# A Minibinder at the Surface of a DUF4262 Protein

Target, a DUF4262 domain-containing protein from Pseudomonadota: MDDYEQNIIDNVRDHGWFCTSVFGSDESDPSFSYSVGFTETLSAPEFIIFGLDTRLMHSMLWEVFRQIRDGKTIGDGERWSNLIEGFDCISRPVHSTNVIREYLNSAIWFWGDPVKKGMILLAYQLFWPGAKDGLYPWEPGSNELVCELQPILYLPNRALN

Starting binder, 63 residues: FKLKRPEDLTDEEAEAAALRIYREWVRSGDGMTIEELLEFAKGQSRRLYDALKRVYEREERKR

Predicted complex (target, then binder):
């Protein structure tokens, strides 16, 4: 077990989770952060966020942790307030074909064998809106950058109310 | 391996990530000290922490 893996274990033990930050090179490969350990400590799916400043995404995932601990409902299309000042985020389920090492490597490693655990690892993606227009990536007229920074990991033909 | 763990980055990749964090910090203006930023990086990985130290020292020489 290397130092990085030990750091994850220690953080989940001491703080309830660990934030993995992954750095992209441009808008076609945006930076993202995701939780590790929510499944273990909260009996909840992991969460992934794309395309914001790294420290901001970390603080948002901390607030997600706190809201889940405090009883927040998790579901497709659920609105999340108080993650970013002035805007709601919307959670969408990460389709099982996207629960893969490219997006959730450390969370998959930490959870381990789903047969032994009795369940597969689940995840949700948090989406943020354009700052000026309040539009989410699936809404007509949303800013090109808002769309490019937030890859679609949910099932694209699934309607959202 | 397309997207790497922070400890698996090359030195060049780790410096690019650290430079992004540094520039985000300068832009934010939130009053966080460099010591606090280094602790944030250390919480992610030792490689990122070391890269951020080098980036900070280099960027300060430009001022």
């Amino acid at each position: 077990m290397d130092d990085y893996e030990q750091n994850i274990i220690d953080n989940v033990r001491d703080h309830g989770w660990f934030c993995t930050s992954v750095f992209g090179s441009d808008e076609s490969d945006p930076s993202f952060s995701y939780s590790v350990g929510f499944t273990e400590t909260l009996s909840a799916p992991e969460f992934i966020i794309f395309g914001l400043d790294t420290r901001l995404m970390h603080s948002m995932l901390w607030e997600v942790f706190r809201q889940i601990r405090d009883g927040k409902t998790i579901g497709d299309g659920e609105r999340w307030s108080n993650l970013i000042e002035g805007f709601d985020c919307i959670s969408r389920p990460v389709h099982s074909t996207n629960v893969i090492r490219e997006y959730l490597n450390s969370a998959i490693w930490f959870w381990g064998d789903p047969v032994k655990k009795g369940m597969i690892l689940l995840a949700y993606q948090l989406f943020w809106p354009g700052a000026k227009d309040g539009l989410y990536p699936w809404e007509p007229g949303s800013n090109e950058l808002v769309c490019e920074l937030q890859p679609i990991l949910y099932l694209p033909n699934r309607a959202l109310n | 391996f397309k997207l790497k763990r922070p400890e698996d980055l090359t030195d060049e990749e780790a410096e690019a990530a650290a430079l992004r964090i540094y520039r985000e910090w300068v832009r934010s203006g939130d009053g966080m000290t460099i010591e606090e930023l280094l602790e944030f990086a250390k919480g992610q990985s030792r490689r990122l922490y070391d890269a951020l130290k080098r980036v900070y020292e280099r960027e300060e020489r430009k001022r």

## The site

The site combines several kinds of target surface. One helix presents Thr54, Arg55 and His58, just after Asp53 in a loop. A strand running through Cys19 and Ser21 offers hydrogen bonds and leads to the aromatic ring of Phe23. Asp2, Tyr4 and Glu5 lie near the target's N terminus, and a further helical stretch runs from Arg101 to Ser106. The binder meets this site with three helices and its loops.

All structures and binding outcomes here are computational estimates, and none has been measured. Each candidate mutates the best design so far and is set aside unless it improves on that design.

## The edge formed by target Asp53 and Arg55

The first candidate carries E24D, in helix 1. The expectation is that it weakens binding greatly. Binder Glu24 lies against target Asp53, despite their like charges, and hydrogen-bonds to the backbone of Thr54. With aspartate, no reliable bound arrangement emerges. The charge is conserved, so the likely problem is reach: a side chain one carbon shorter may miss that backbone.

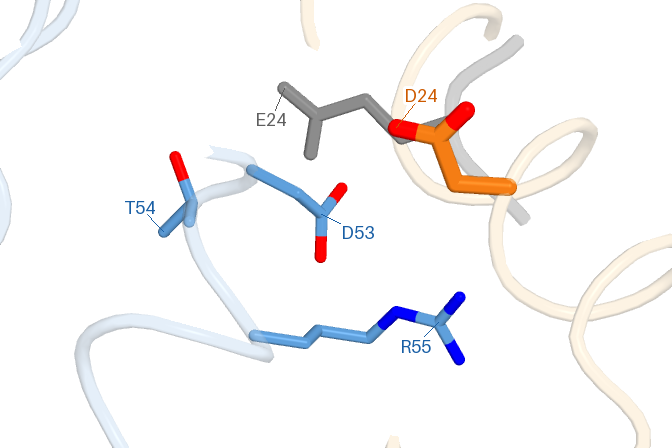
E24D near target Asp53, Thr54 and Arg55, with the old side chain gray, the new one orange and the target's residues blue. In every panel, a dashed line is a polar contact in that particular model; the text counts only contacts that most of the models share.

The next candidate combines A17M and M32Q, which, per the model, probably lower affinity sharply. Binder Ala17, in helix 1, rests on target Phe23, and Met32, in a loop, lies along target Arg55. The mutant cannot be placed with confidence. Methionine may crowd the space that alanine fills, or glutamine may pack less well, and the pair cannot be separated.

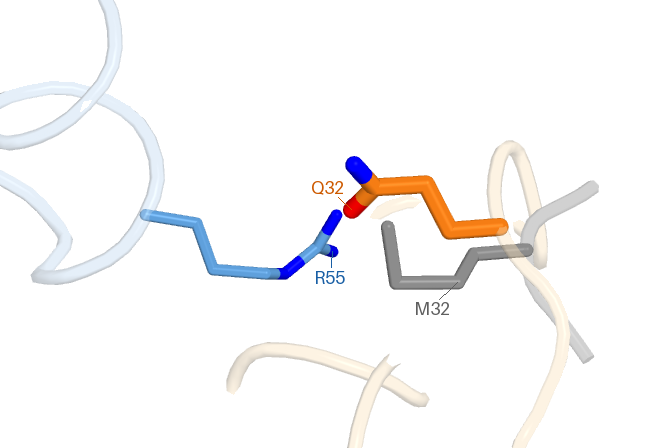
M32Q beside target Arg55, with the candidate laid onto the earlier design's pose.

Given D30Y, the binder is predicted to bind much less readily. Its loop residue Asp30 forms a salt bridge with target Arg55, and with tyrosine the docking becomes uncertain. Losing the charge pair and adding a bulky ring could both contribute.

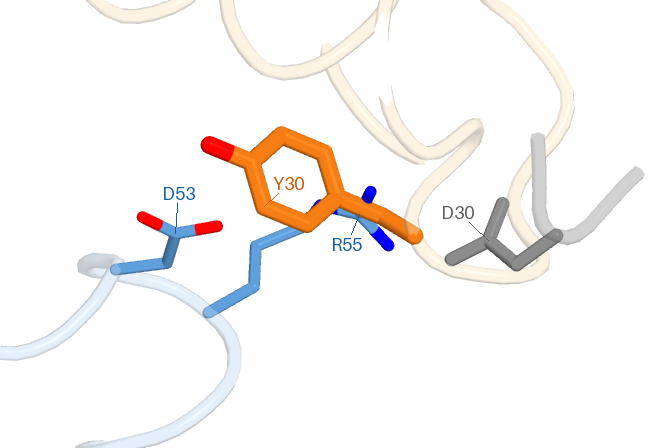
D30Y near target Asp53 and Arg55, with the candidate laid onto the earlier design's pose.

After M32E, predicted binding improves. Where binder Met32 only packed against target Arg55, glutamate forms a salt bridge. Similar in length to methionine, it plausibly occupies the same space while answering the arginine's positive charge. M32E enters the best design so far.

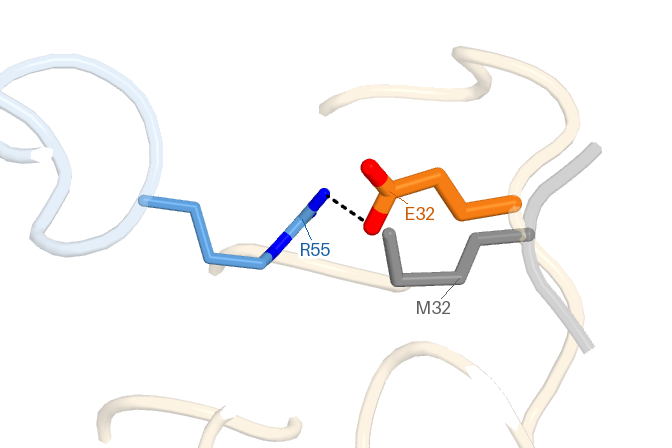
M32E beside target Arg55.

## Helix 2 and the binder's N-terminal loop

With F40W, the modelled binder may well bind more avidly. Binder Phe40, in helix 2, packs against target Thr54, Arg55 and His58. Tryptophan keeps the first two contacts and hydrogen-bonds to His58, something its ring NH permits and phenylalanine cannot do. Binder Ile21 also gains contact with Thr54, while binder Glu24 and Ser28 lose hydrogen bonds to Thr54 and Arg55, respectively. The larger, more polar ring apparently outweighs those losses, and F40W is carried forward.

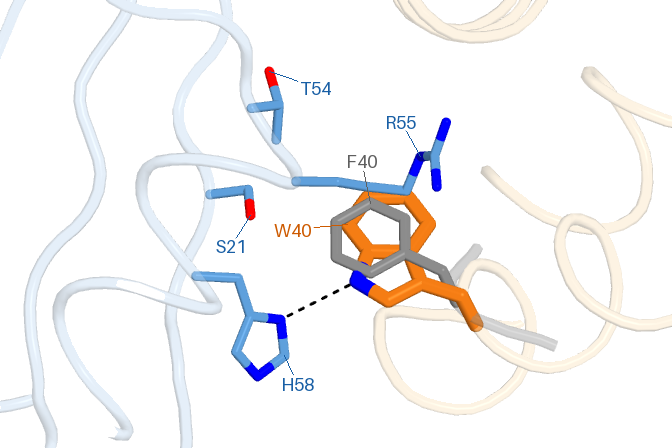
F40W among target Ser21, Thr54, Arg55 and His58.

Per the model, F1Y moves binding downward relative to the best design so far. At the tip of the binder's N-terminal loop, Phe1 sits on target Phe23 and Gly24. Tyrosine lies against target Asp29 instead, and a new hydrogen bond from binder Arg20 to the Gly24 backbone does not compensate. The hydroxyl may draw the ring away from a more useful aromatic contact.

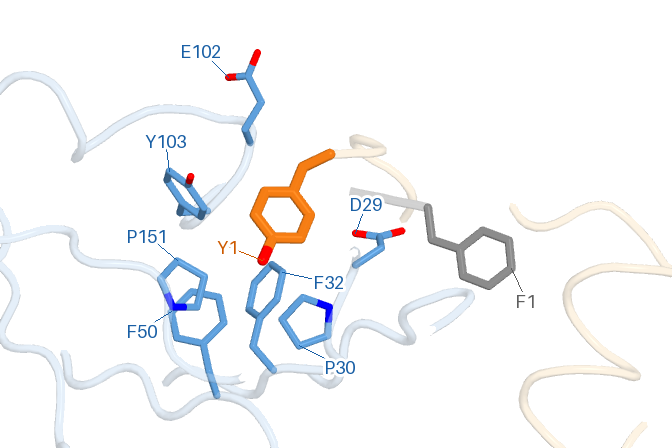
F1Y with target Asp29, Phe32, Glu102 and Tyr103 among the residues drawn, and the old binder laid onto the new pose.

R5F and L37V together are expected to weaken binding severely. Binder Arg5, in the N-terminal loop, forms salt bridges with target Asp2 and Glu5 and leans on Tyr4. Binder Leu37, in helix 2, packs against target Arg55. The candidate has no dependable pose. Phenylalanine cannot pair with the acids and valine has less reach than leucine, so either could be responsible.

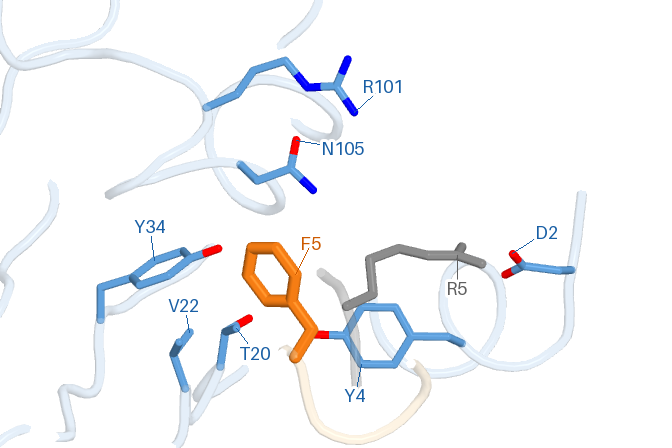
R5F near target Asp2, Tyr4, Arg101 and Asn105.

L37F with Q44K, both in helix 2, probably lowers affinity a great deal, according to the model. Binder Phe37 still touches target Arg55. Lys44 retains the glutamine's hydrogen bonds to target Ser21 and the Cys19 backbone, and its own backbone adds one to target Asn7. Binder Arg20 also gains a bond to the target's Gly24 backbone. These contacts do not explain the decline.

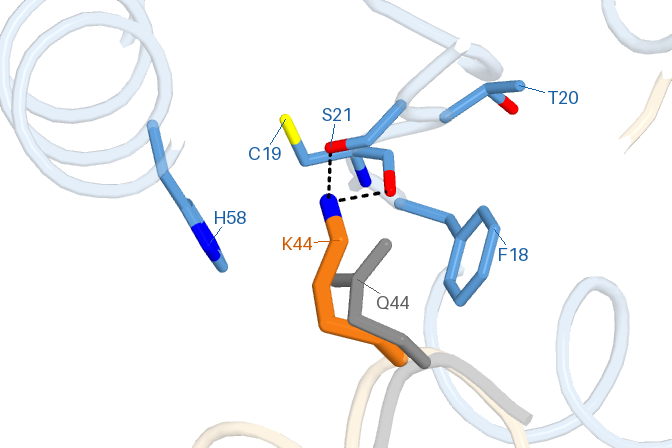
Q44K beside target Phe18, Cys19, Thr20, Ser21 and His58.

Carrying R5Q and E7S, the binder is predicted to bind far less readily. Its Gln5 forms neither of the arginine's salt bridges and only grazes target Tyr4, while Ser7 gives up the glutamate's contact with that ring. The binder shifts: Trp40 reaches target Phe23 and Gln44 bonds to the target's Ser21 backbone, but Phe1 leaves target Phe23 and Gly24, and Leu3 leaves target Glu102. The two mutations together seem to unseat the whole loop.

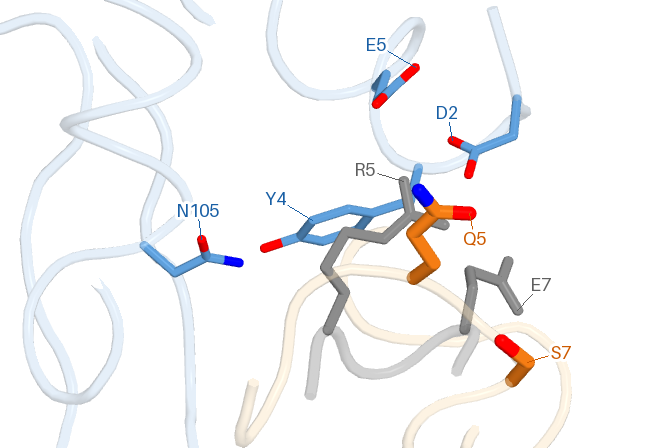
R5Q and E7S near target Asp2, Tyr4, Glu5 and Asn105.

## Partners of the target's central helix, strand and acidic patch

After E24P, computed binding is greatly reduced. No convincing complex forms once binder Glu24 is replaced. Proline lacks a side chain able to hydrogen-bond to the target's Thr54 backbone, and it probably also distorts helix 1.

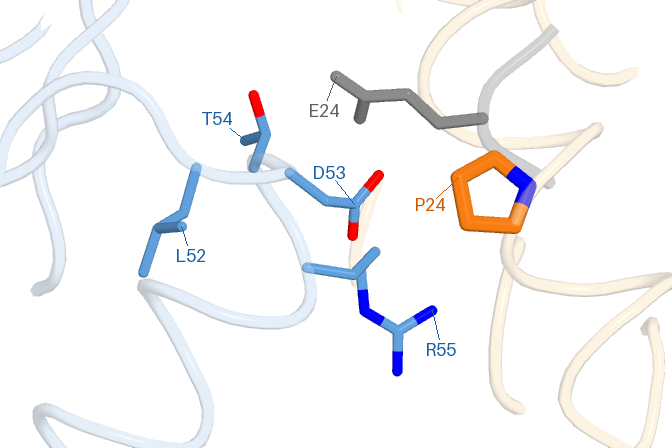
E24P near target Leu52, Asp53, Thr54 and Arg55.

With E24K and E32W, the modelled binder may well bind much less avidly. A lysine at binder position 24 might seem a natural partner for target Asp53, yet the docking is unresolved. Lysine cannot accept a backbone hydrogen bond as glutamate can, and tryptophan at position 32 cannot keep the salt bridge to target Arg55. Neither loss is tested alone here.

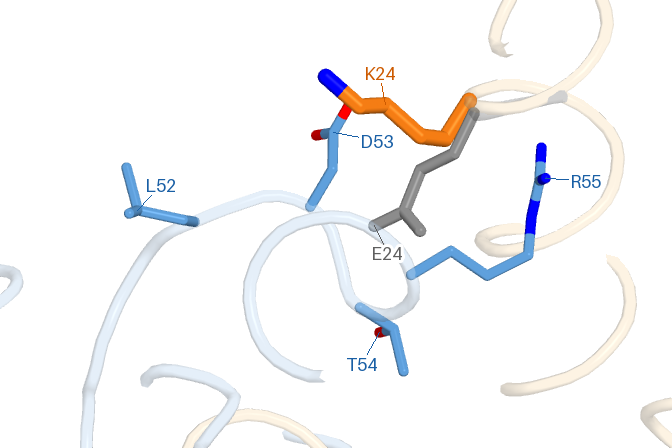
E24K near target Leu52, Asp53, Thr54 and Arg55, with the candidate laid onto the earlier design's pose.

Per the model, R5F with L37G moves binding steeply downward. Again the binder has no trustworthy placement. Phenylalanine removes the charge facing target Asp2 and Glu5, while glycine removes the side chain against Arg55 and may loosen helix 2. Every candidate lacking Arg5 fares badly, although each carries a second mutation.

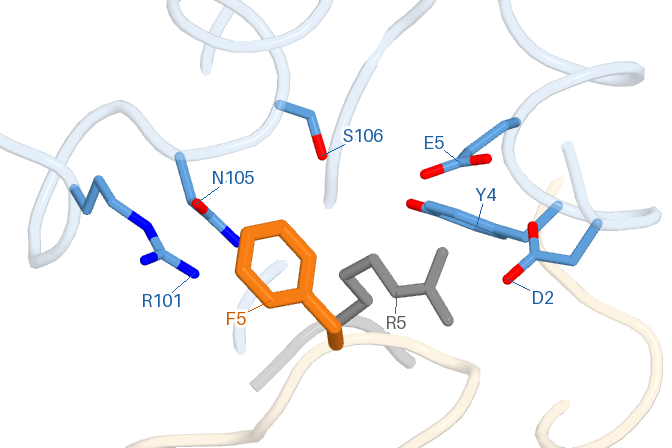
R5F near target Asp2, Tyr4 and Glu5, with the candidate laid onto the earlier design's pose.

The expectation for E32D with Q44V is weaker binding. Binder Asp32 preserves the salt bridge to target Arg55. Val44, however, merely brushes target Tyr4, Phe18 and Ser21, without the glutamine's hydrogen bonds to the strand. Those missing bonds are the likelier cause, though the shorter acid may also contribute.

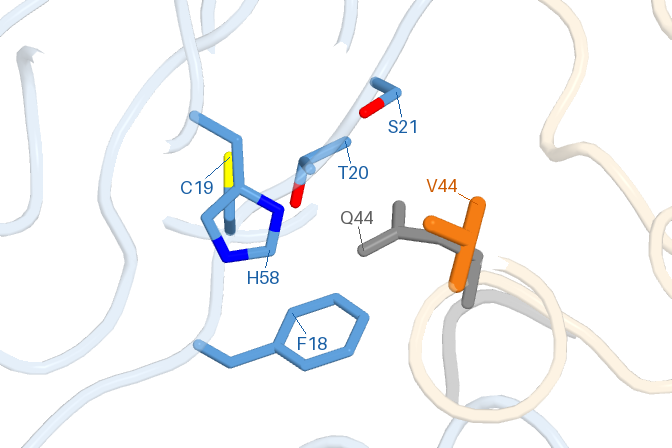
Q44V beside target Phe18, Cys19, Thr20, Ser21 and His58.

## The binder's N terminus and helix 1

Per the model, F1V probably lowers affinity. Valine gives up the packing of binder Phe1 on target Phe23 and Gly24 and scarcely reaches Asp29, while binder Leu3 loses contact with target Glu102. Both tyrosine and valine abandon Phe23, which suggests that this contact helps position the loop.

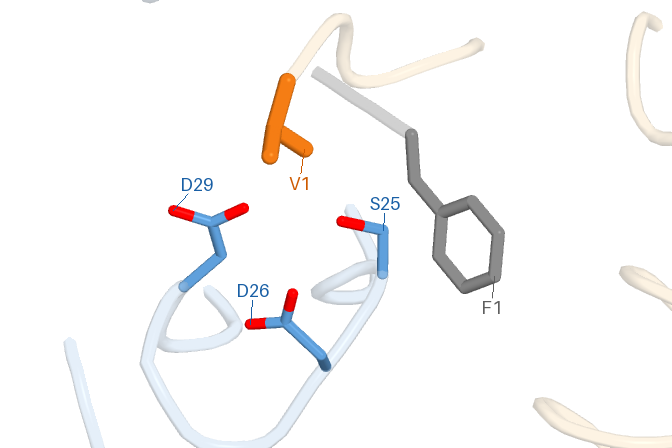
F1V near target Ser25, Asp26 and Asp29, with the old binder laid onto the new pose.

Given L3G and I21V, the binder is predicted to bind more readily. Its Leu3 packs on target Arg101 and Glu102, whereas Gly3 uses its backbone to hydrogen-bond to Asn105 and the backbone of Glu102. Binder Phe1 leaves target Gly24 but gains a backbone-to-backbone bond with Phe23, and Lys2 settles against target Tyr103. In helix 1, Val21 keeps contact with target Phe23 but releases Thr54, to which binder Glu24 regains a hydrogen bond.

Smaller side chains may let both regions approach more closely. The credit cannot be divided, and both mutations join the best design so far.

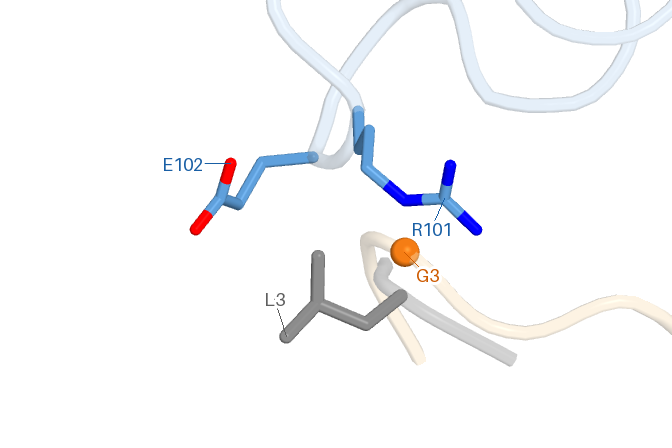
L3G beside target Arg101 and Glu102.

After W25D, predicted binding falls sharply. Binder Trp25, in helix 1, lies against target Arg55, and aspartate leaves the complex without a clear pose. An acid is evidently no automatic match for arginine. The broad ring probably supplies packing that a short carboxylate cannot, and target Asp53 may repel the new charge.

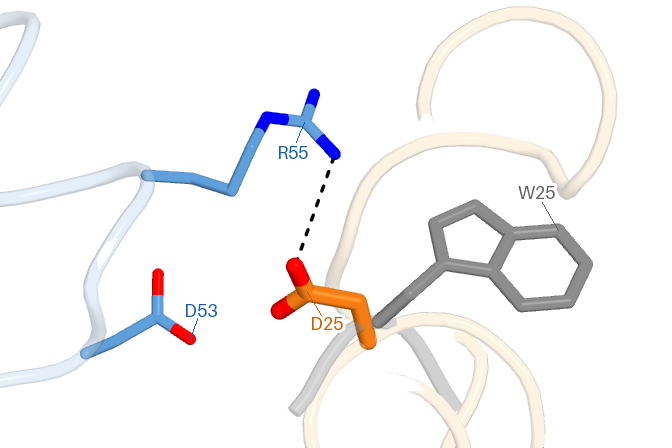
W25D near target Asp53 and Arg55.

With G3L and D30P, the modelled binder may well bind less avidly. Restored Leu3 only skims target Arg101, Glu102 and Asn105. The glycine's hydrogen bonds disappear, as do binder Phe1's backbone bond to target Phe23 and Lys2's contact with target Tyr103. Binder Asp30 has only a marginal contact with target Arg55 by this stage, and proline has no lasting one. The pattern points toward position 3, although proline could also strain its own loop.

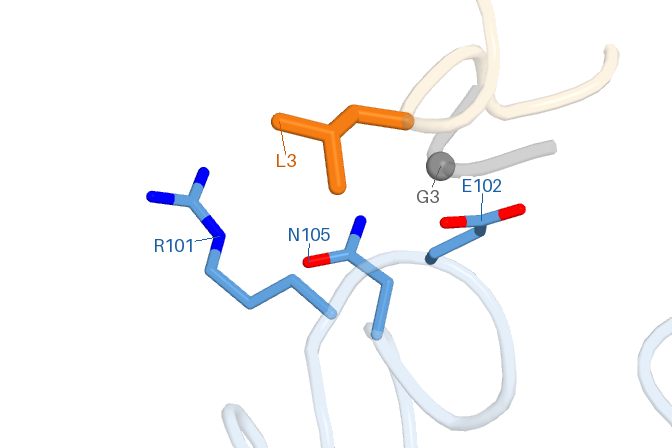
G3L beside target Arg101, Glu102 and Asn105.

Per the model, S28A moves binding neither clearly up nor down. Binder Ser28, in helix 1, hardly contacts target Arg55, and alanine makes no persistent contact. Its hydrogen bond was already lost with F40W, so there seems little to give up. Serine stays.

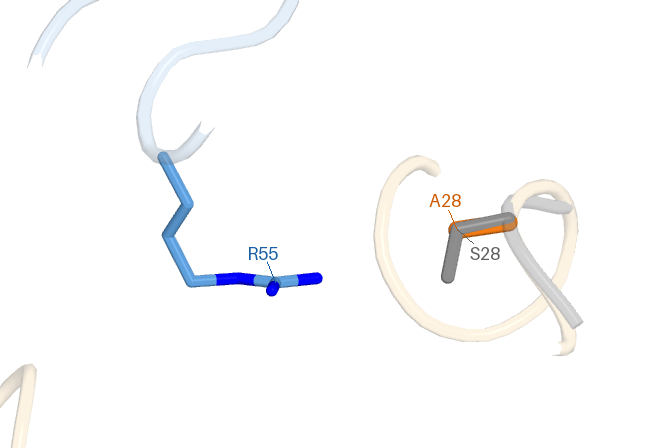
S28A near target Arg55.

K4E is expected to weaken binding. Binder Lys4 has no stable contact with the target. Glutamate packs against target Thr20, Val22, Tyr34 and Asn105, and hydrogen-bonds to Tyr34, Asn105 and Ser106. Yet the loop rearranges: binder Phe1 trades its packing and backbone bond with target Phe23 for contact with Glu102, Lys2 loses Glu102, and binder Glu7 approaches the like charge of target Asp2. The new contacts appear to cost more than they supply.

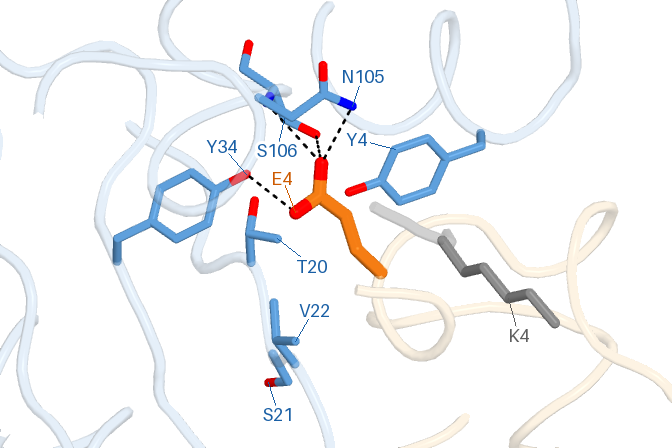
K4E among target Thr20, Val22, Tyr34, Asn105 and Ser106, with the old binder laid onto the new pose.

## The complex as a whole

The best design overall carries L3G, I21V, M32E and F40W. It is predicted to bind far better than the starting binder, with a confidently modelled interface.

Final binder: FKGKRPEDLTDEEAEAAALRVYREWVRSGDGETIEELLEWAKGQSRRLYDALKRVYEREERKR

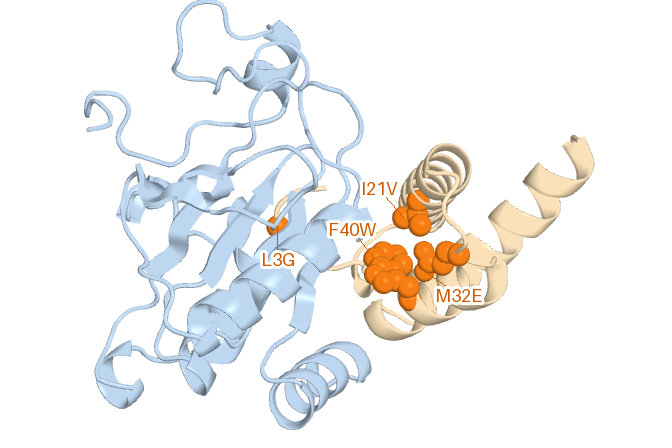
The final complex, with the target pale blue, the binder pale orange and the side chains that differ from the start as orange spheres.

## What the target wants

Around target Arg55, the predictions favor both charge and packing: an acid at binder position 32, tryptophan at 25 and leucine at 37. Tryptophan at 40 adds a hydrogen bond to target His58. Glutamate at 24 appears to have the length and chemistry to engage target Thr54, despite neighboring Asp53.

Target Phe23 is best served in these models by binder Phe1, together with the compact Ala17 and Val21 and with Leu48 from helix 3. Glycine at binder position 3 allows backbone bonds to target Glu102 and Asn105. Arginine at 5 complements target Asp2 and Glu5, and glutamine at 44 bonds to the target strand. The preferences at 3, 5, 17, 21, 37 and 44 rest on paired mutations and are less certain.

The predictions argue against shortening Glu24 or replacing it with proline, exchanging Trp25 for an acid, and putting tyrosine at position 30. Above all, they disfavor changes that pull the binder's N terminus away from target Phe23, even when new contacts form elsewhere.